Interviewer: What surface of the target does the binder cover?

Designer: A patch of helices, strands and connecting loops on an ArnR1-like winged helix-turn-helix domain-containing protein from unclassified Candidatus Bathyarchaeota. The binder is an antibody Fv. Every structure and binding effect we discuss is computed, not measured.

Interviewer: The target sequence is: MERRTRYDIYADILEVIMKRGVMGVTRISYGANLPVDRAKEALEFLSERGMVKEADYGGNRGYVITAKGGEYVTAHRTVKRFIDE

The starting antibody, numbered sequentially along each chain, is: VH: EVQLQESGPSLVKPSQTLSLTCSVTGDSITEDLWSWIRKFPGNKLEYMGYISPNGNSGYHPSLKSRISITRDTSKNQHYLQLSSVTTEDTATYYCANGALFYWGEGTLVTVSA VL: DIVLTQSPATLSVTPGDSVSLSCRASQSVGGELHWYQQKSHESPRLLIKYARYRESGIPSRFSGSGSGTDFTLSINSVETEDFGMYFCQQSYSKPYTFGGGTKLEIK

Predicted complex (target, then binder):
């Protein structure tokens, strides 16, 4: 049984956020099936690459995807189709 | 799956306060932002405001003096109050999640003497 | 406020035609532009989010394109259930705003 690659994890995070529009770390962690520490690390990477940005979540840090984040999801889906996922 | 349902009176008299309830199932109202939108006769849609996970609210500037969005987390409901209504407030009122991706069925409120 | 201008206001077509609906923003909204369908006496139905990402359960004949200020919703081979109102909405800045709508009607 194969584990998700880090690139699969990034796509999962982006798709979870995109489903609701804005999401906090705890919900992202749960929705992407990750420990909170791992979700935070992935979100830092995605934010540094401009694929997510911070948004108002009632005084707490929330995340929304950007156009670049959406492009990543599309590219990831395309690659997975070739691998016959 | 999140579902939203508006409820409240369908007729309100001018100068009164319009009060509506949004009941949410399939999600906790503390886990998203929740919004109110209205659609006027003539198909114009207006974003009215939101309530955040910590209970803070934000409002459209044109409504700020008359609008209040609150919640009751134990009932998983959030509420719209719009004071000093006129016939120009006649509209279909919807609740939705903060991103406007999930909508209630809407409720028509007529403001008439 | 960011003004969204939809054109045409009304589009009369025969089932089977392919159509494009325009939404233009008064300033850039990046990719934060969403498309909704609304039929009489129904709530808005999300079709496309973030300019081009089709919502789950939406038929593949619907597609979206554009970025910045110019956005298009395309419907390939219109079906009878597609007639109704179509709205664009931006989430780039608050207050969120909607376009005035395009009515898709049978010719």
């Amino acid at each position: 049984m194969e584990r998700r690659t880090r690139y699969d994890i990034y796509a999962d995070i982006l798709e979870v956020i995109m489903k609701r529009g804005v999401m906090g770390v705890t919900r992202i962690s749960y929705g992407a099936n990750l420990p909170v520490d791992r979700a935070k690390e992935a979100l830092e990477f995605l934010s540094e690459r401009g694929m997510v940005k911070e948004a108002d979540y009632g005084g707490n840090r929330g995340y929304v995807i950007t156009a670049k984040g959406g492009e990543y999801v599309t590219a990831h889906r395309t690659v997975k189709r070739f691998i016959d996922e | 799956e999140v579902q939203l349902q508006e409820s409240g009176p369908s007729l309100v008299k001018p100068s009164q306060t319009l009060s509506l309830t949004c009941s949410v199932t399939g999600d906790s109202i503390t886990e998203d932002l929740w919004s109110w939108i209205r659609k006027f006769p003539g198909n114009k849609l207006e974003y009215m405001g939101y309530i955040s996970p910590n209970g803070n609210s934000g409002y459209h500037p044109s409504l700020k003096s008359r609008i209040s969005i609150t919640r009751d987390t134990s009932k998983n409901q959030h509420y719209l109050q719009l004071s000093s209504v006129t016939t120009e407030d006649t509209a279909t009122y919807y609740c939705a999640n903060g991103a406007l991706f999930y909508w209630g069925e809407g409720t028509l409120v007529t403001v008439s003497a | 406020d960011i003004v969204l201008t939809q054109s045409p206001a009304t589009l009369s077509v025969t089932p089977g035609d392919s159509v494009s609906l325009s939404c233009r923003a008064s300033q850039s909204v990046g990719g934060e532009l969403h498309w909704y369908q609304q039929k009489s006496h129904e709530s808005p139905r999300l079709l496309i989010k973030y300019a081009r990402y089709r919502e789950s359960g939406i038929p593949s004949r619907f597609s979206g394109s554009g970025s910045g200020t110019d956005f298009t919703l395309s419907i390939n081979s219109v079906e009878t259930e597609d007639f109704g109102m179509y709205f664009c909405q931006q989430s780039y800045s608050k207050p969120y705003t909607f376009g005035g709508g395009t009515k898709l009607e049978i010719k």

What verdict would you give heavy-chain E31M for binding?

Designer: Neutral; predicted binding is flat, so the starting design remains the current lead. In CDR-H1, Glu31 packs against the target's Arg27 and hydrogen-bonds through its backbone to Arg27 and Tyr57. Methionine preserves all of this, suggesting that the charge is dispensable here.

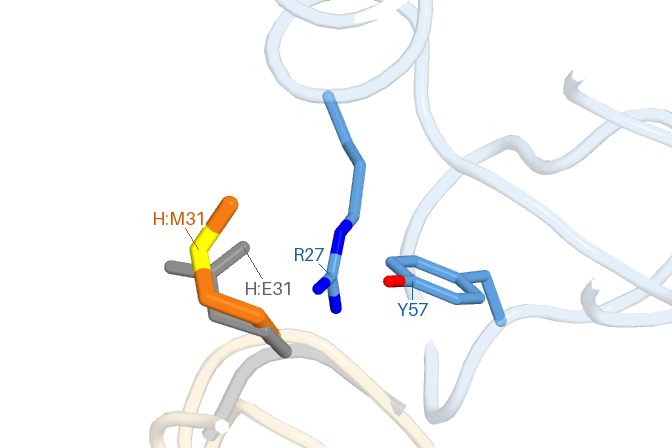
Heavy-chain E31M near target Arg27 and Tyr57, with the old side chain gray, the new one orange and target residues blue. Dashes in these pictures mark polar contacts in a single prediction; the text goes by what most predictions agree on, which may be fewer bonds.

Interviewer: Is heavy-chain E31I likely to hurt the interaction?

Designer: Yes, it is predicted to hurt. Isoleucine still rests against target Arg27 but loses the backbone hydrogen bond to it. Heavy-chain Leu33, Tyr50 and Asn54 also lose contacts. Branching so near the backbone may disturb the loop in a way that flexible methionine does not.

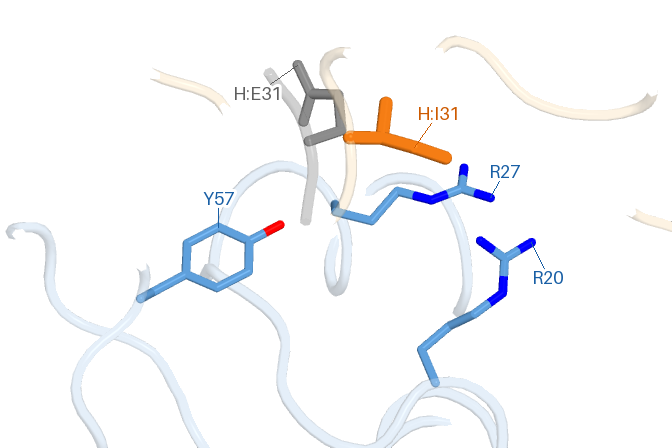
Heavy-chain E31I with target Arg20, Arg27 and Tyr57.

Interviewer: Does heavy-chain S52N bind more tightly than the current lead?

Designer: No, computed binding is essentially unchanged. Ser52, in CDR-H2, only grazes the target's Gly58. The longer asparagine packs against it, apparently too small a gain to matter.

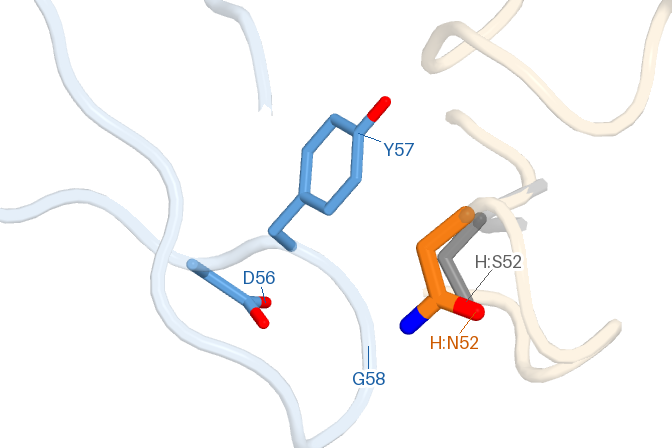
Heavy-chain S52N with target Asp56, Tyr57 and Gly58.

Interviewer: Is heavy-chain N54L with light-chain Y53L worth pursuing?

Designer: No, it is predicted to bind worse. In CDR-H2, Asn54 hydrogen-bonds to the backbone of target Gly58; leucine cannot, and leans on Asn60 instead. In CDR-L2, Tyr53 lies against target Met18 and Gly70, while leucine keeps only Gly70. Either loss could be responsible.

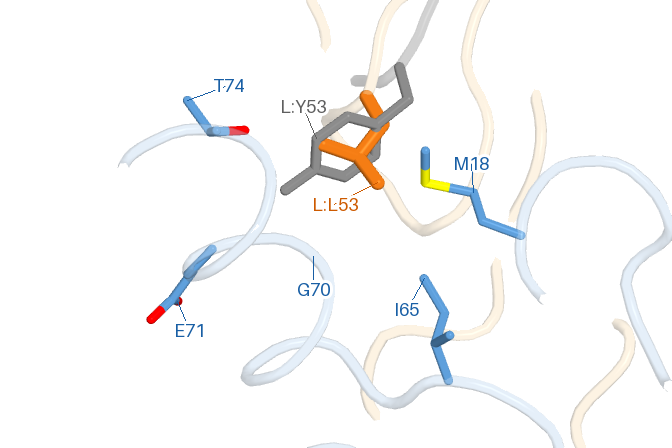
Light-chain Y53L with target Met18, Ile65 and Gly70.

Interviewer: What is your verdict on heavy-chain D27N/Y102W?

Designer: Strongly unfavourable; predicted binding drops sharply, and the design has no reliable pose. Asp27, in CDR-H1, forms salt bridges with target Arg20 and Arg27. Tyr102, in CDR-H3, packs on Arg20 and hydrogen-bonds to the backbone of Lys19. The mutations remove a charge and a hydroxyl together, so their effects cannot be separated.

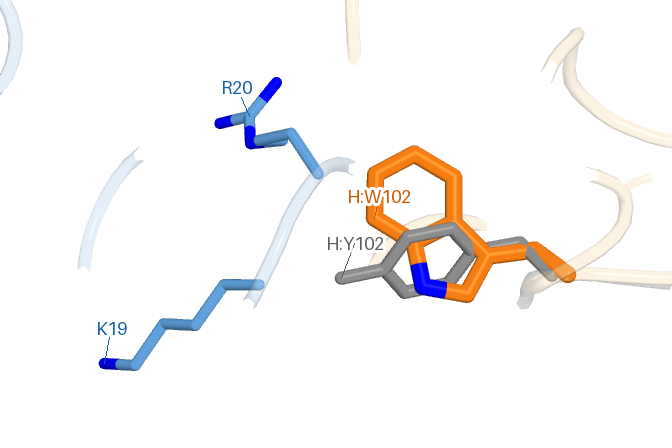
Heavy-chain Y102W with target Lys19 and Arg20.

Interviewer: Would heavy-chain P53S hurt the interaction?

Designer: Yes, severely, by prediction. Pro53, in CDR-H2, rests against the target's Tyr57, and with serine the antibody cannot be placed with confidence. Proline probably both stiffens the loop and offers a nonpolar surface to the aromatic ring.

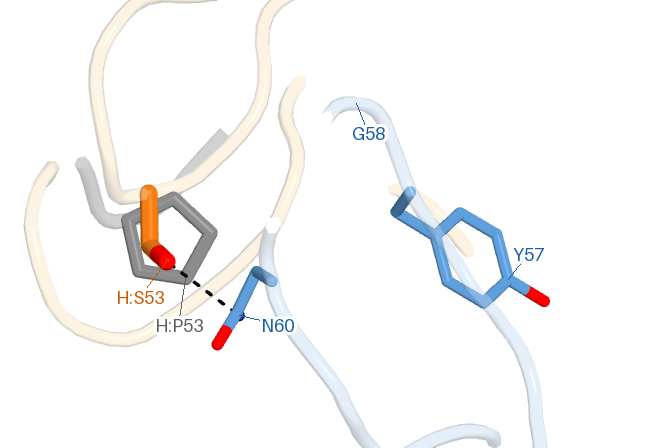
Heavy-chain P53S with target Tyr57, Gly58 and Asn60.

Interviewer: Does heavy-chain N97W bind more tightly?

Designer: No, predicted binding is far weaker. Asn97, in CDR-H3, hydrogen-bonds to the backbone of target Arg20. Tryptophan yields no dependable pose, plausibly because its large ring cannot reproduce that small amide's bond.

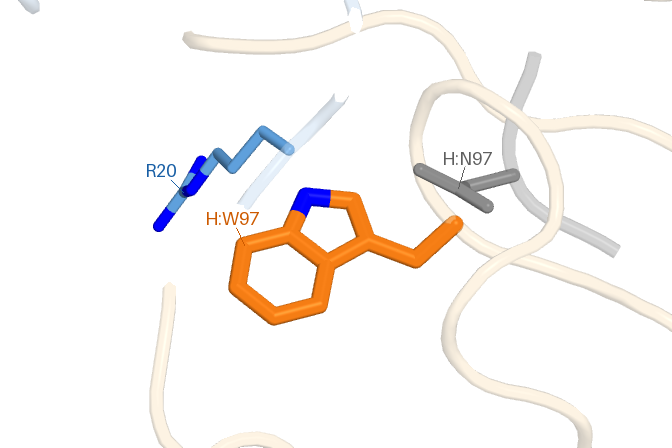
Heavy-chain N97W with target Arg20.

Interviewer: Is heavy-chain D27Y worth pursuing?

Designer: No, it is expected to bind much worse, and its placement is uncertain. Here Asp27 changes alone. Tyrosine can stack against arginine but supplies no negative charge, which suggests that the salt bridges to target Arg20 and Arg27 anchor the antibody.

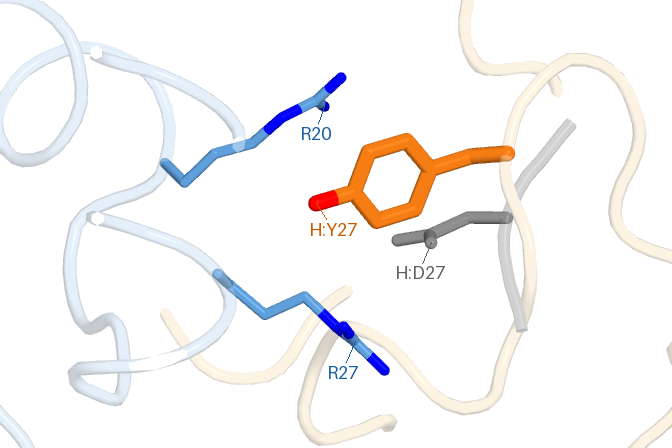
Heavy-chain D27Y with target Arg20 and Arg27.

Interviewer: How would you judge heavy-chain D27S/D32F?

Designer: Very unfavourable; computed binding falls steeply, with no trustworthy pose. Asp32, also in CDR-H1, pairs with target Arg20, so this design strips away both aspartates around that arginine. Charge pairing again looks important, though Asp32's own share is unknown.

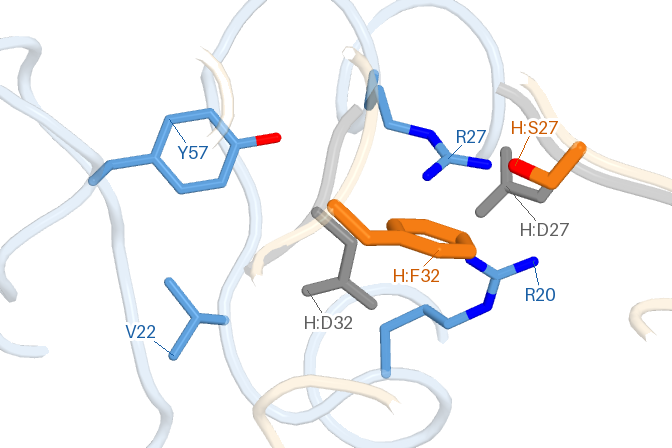
Heavy-chain D27S/D32F, laid onto the earlier design's pose, with target Arg20, Val22, Arg27 and Tyr57.

Interviewer: Is light-chain Y53H likely to hurt?

Designer: No, it should help, according to the prediction, and it becomes the current lead. Histidine keeps tyrosine's packing against target Met18 and Gly70 and adds a hydrogen bond to the Gly70 backbone. A flat ring probably suits this helix surface, where glycine leaves the backbone exposed.

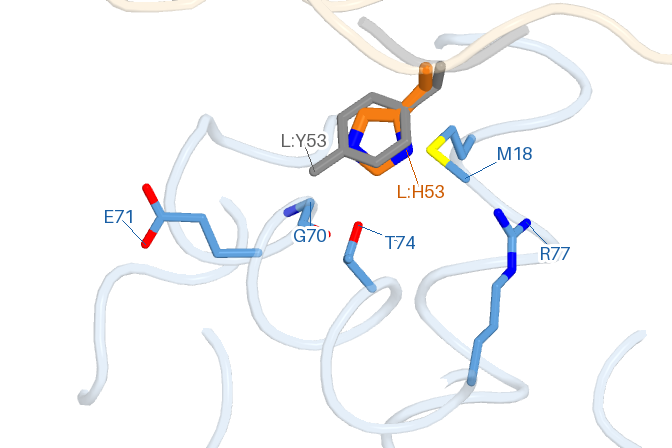
Light-chain Y53H with target Met18, Gly70 and Glu71.

Interviewer: Does heavy-chain N54S bind more tightly than this lead?

Designer: No, modelled binding is much weaker, and no convincing pose emerges. Asn54 both packs on target Gly58 and bonds to its backbone. Serine may be too short to take over in this arrangement of the loop.

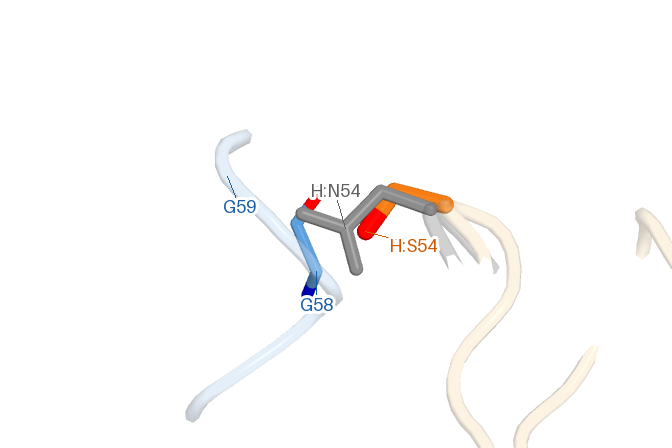
Heavy-chain N54S, laid onto the earlier design's pose, with target Gly58 and Gly59.

Interviewer: Is heavy-chain E31D/F101Q worth pursuing?

Designer: No, it is predicted to bind far worse, without a settled pose. Aspartate shortens the side chain lying against target Arg27. Glutamine removes the CDR-H3 ring that covers target Arg20 and Gly21. This design alone cannot say which matters.

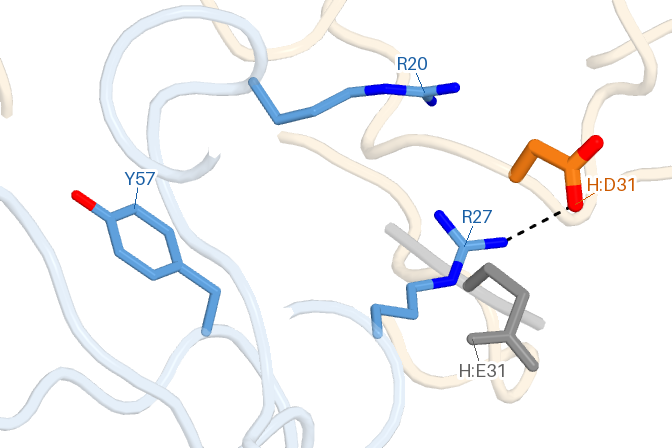
Heavy-chain E31D with target Arg20, Arg27 and Tyr57.

Interviewer: What verdict would you give light-chain E32Y?

Designer: Favourable; predicted binding goes up, and it joins Y53H in the current lead. Glu32, in CDR-L1, forms a salt bridge with target Lys53. Tyrosine instead packs along that lysine and hydrogen-bonds to the backbone of Ile65. This seems to outweigh the lost charge pair and the losses elsewhere: heavy-chain Leu33 leaves target Val22, heavy-chain Tyr50 releases Asp56, and light-chain His53 gives up its bond to Gly70.

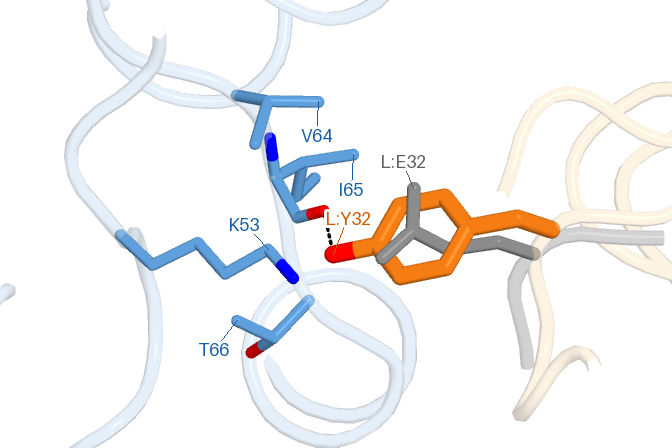
Light-chain E32Y with target Lys53, Val64 and Ile65.

Interviewer: Would light-chain H53F hurt the interaction?

Designer: No, predicted binding stays about the same, so the lead keeps histidine. His53 now only packs on target Gly70, leaving no hydrogen bond to lose. Phenylalanine also reaches Met18, and light-chain Arg52 gains a salt bridge with target Glu71, yet these bring no clear benefit.

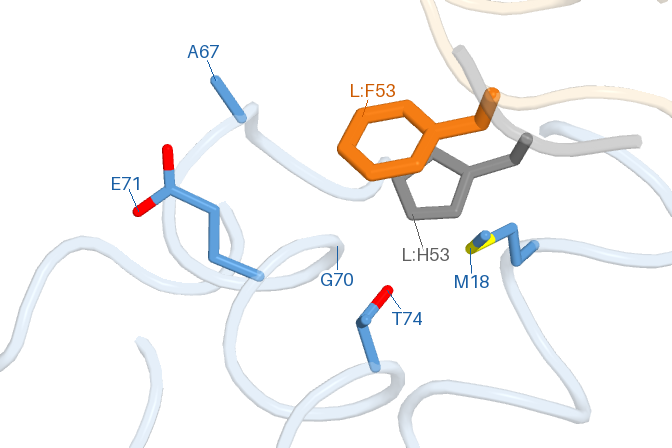
Light-chain H53F with target Met18, Gly70 and Glu71.

Interviewer: Does heavy-chain S52G with light-chain H53F bind more tightly?

Designer: Yes, it is predicted to, and both mutations enter the current lead. Phe53 and light-chain Arg52 make the contacts just described. Gly52, like serine, hardly meets the target, but the hydrogen bond to target Gly58 passes from heavy-chain Asn54 to heavy-chain Asn56. Glycine may let CDR-H2 settle differently. Since H53F alone is neutral, the gain probably comes from S52G or the combination.

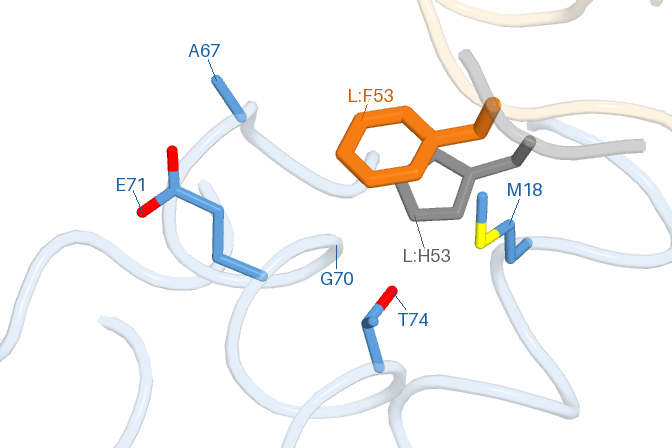
Light-chain H53F with target Met18, Ala67, Gly70 and Glu71.

Interviewer: Is heavy-chain N54S worth pursuing on this lead?

Designer: Not for binding, which is computed to be about unchanged. Asn54 now merely brushes target Asn60, and serine brushes Gly58 and Asn60. With heavy-chain Asn56 holding Gly58, a previously damaging mutation is tolerated, presumably because position 54 no longer carries the bond.

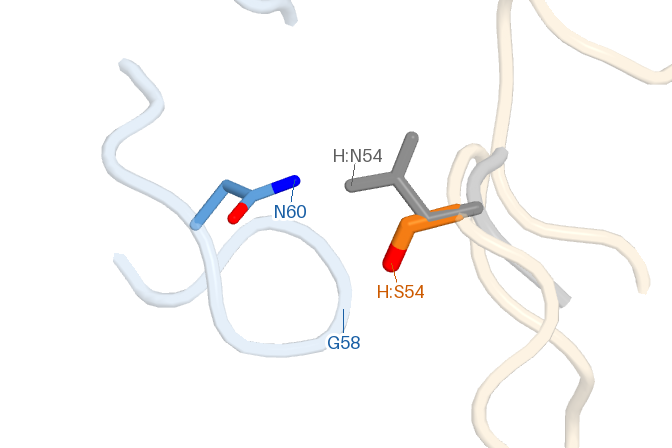
Heavy-chain N54S with target Gly58 and Asn60.

Interviewer: What is your verdict on heavy-chain N97G?

Designer: Strongly unfavourable; predicted binding goes far down. Glycine loses the hydrogen bond to the target's Arg20 backbone and makes no lasting contact. Heavy-chain Glu31, Asn56 and Tyr102 also lose polar contacts, and new ones elsewhere do not compensate. With both larger and smaller replacements faring poorly, asparagine's amide seems to be what matters.

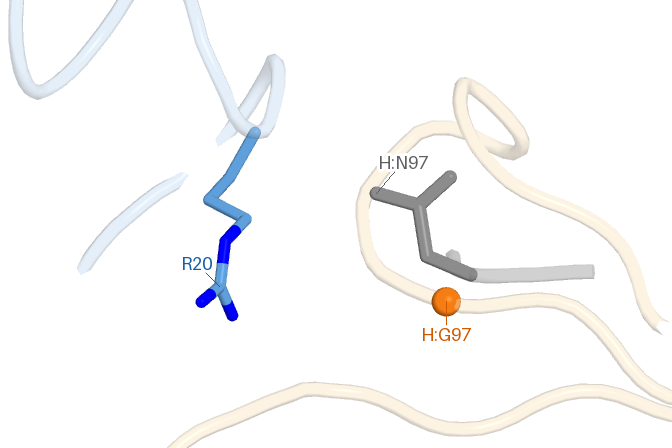
Heavy-chain N97G with target Arg20.

Interviewer: Is heavy-chain E31D likely to hurt?

Designer: No, the predicted interaction stays about the same, and the lead keeps glutamate. In this lead Glu31 forms a salt bridge with target Arg27. Aspartate loses it but retains the packing and the backbone bond to Tyr57. That points toward F101Q as the trouble in the earlier pair, although the background differs.

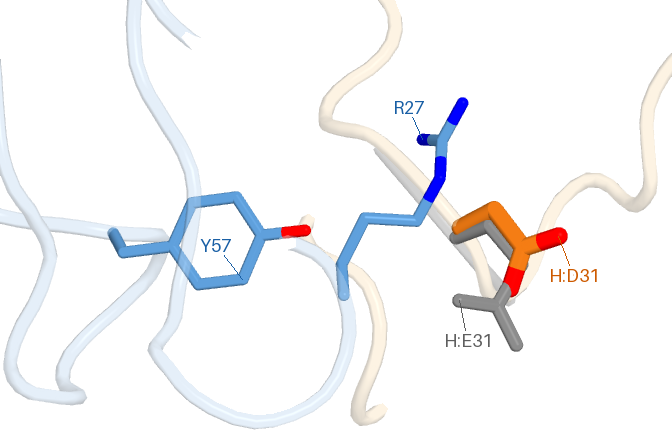
Heavy-chain E31D with target Arg27 and Tyr57.

Interviewer: Which design is best overall?

Designer: The one carrying heavy-chain S52G and light-chain E32Y/Y53F relative to the start. It is predicted to bind far better than the starting antibody, with a confidently modelled interface.

Its sequence is: VH: EVQLQESGPSLVKPSQTLSLTCSVTGDSITEDLWSWIRKFPGNKLEYMGYIGPNGNSGYHPSLKSRISITRDTSKNQHYLQLSSVTTEDTATYYCANGALFYWGEGTLVTVSA VL: DIVLTQSPATLSVTPGDSVSLSCRASQSVGGYLHWYQQKSHESPRLLIKYARFRESGIPSRFSGSGSGTDFTLSINSVETEDFGMYFCQQSYSKPYTFGGGTKLEIK

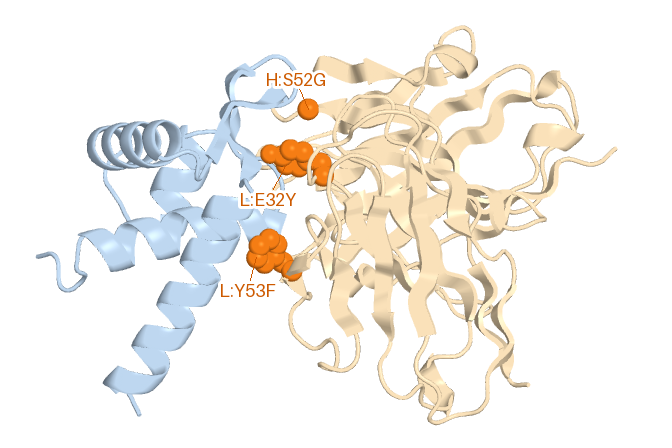
The final complex, with the target pale blue, the binder pale orange and side chains that differ from the start as orange spheres.

Interviewer: What does this target want from a binder?

Designer: The predictions favour surrounding its Arg20 and Arg27 with heavy-chain side chains: an acid at 27, an amide at 97 for the Arg20 backbone, and probably Asp32, Phe101 and Tyr102, which are only changed alongside other residues. They also favour heavy-chain Pro53 against target Tyr57 and an asparagine bonding to the Gly58 backbone, from position 56 when 52 is glycine.

On the light chain, they favour rings: tyrosine at 32, against target Lys53 and Val64 and bonded to Ile65, and phenylalanine or histidine at 53, over the Met18 and Gly70 patch.

They argue against neutralizing heavy-chain Asp27, replacing Pro53 or Asn97, or shortening whichever asparagine holds target Gly58. Heavy-chain position 31 is more forgiving, accepting methionine or aspartate, but branched isoleucine is best avoided.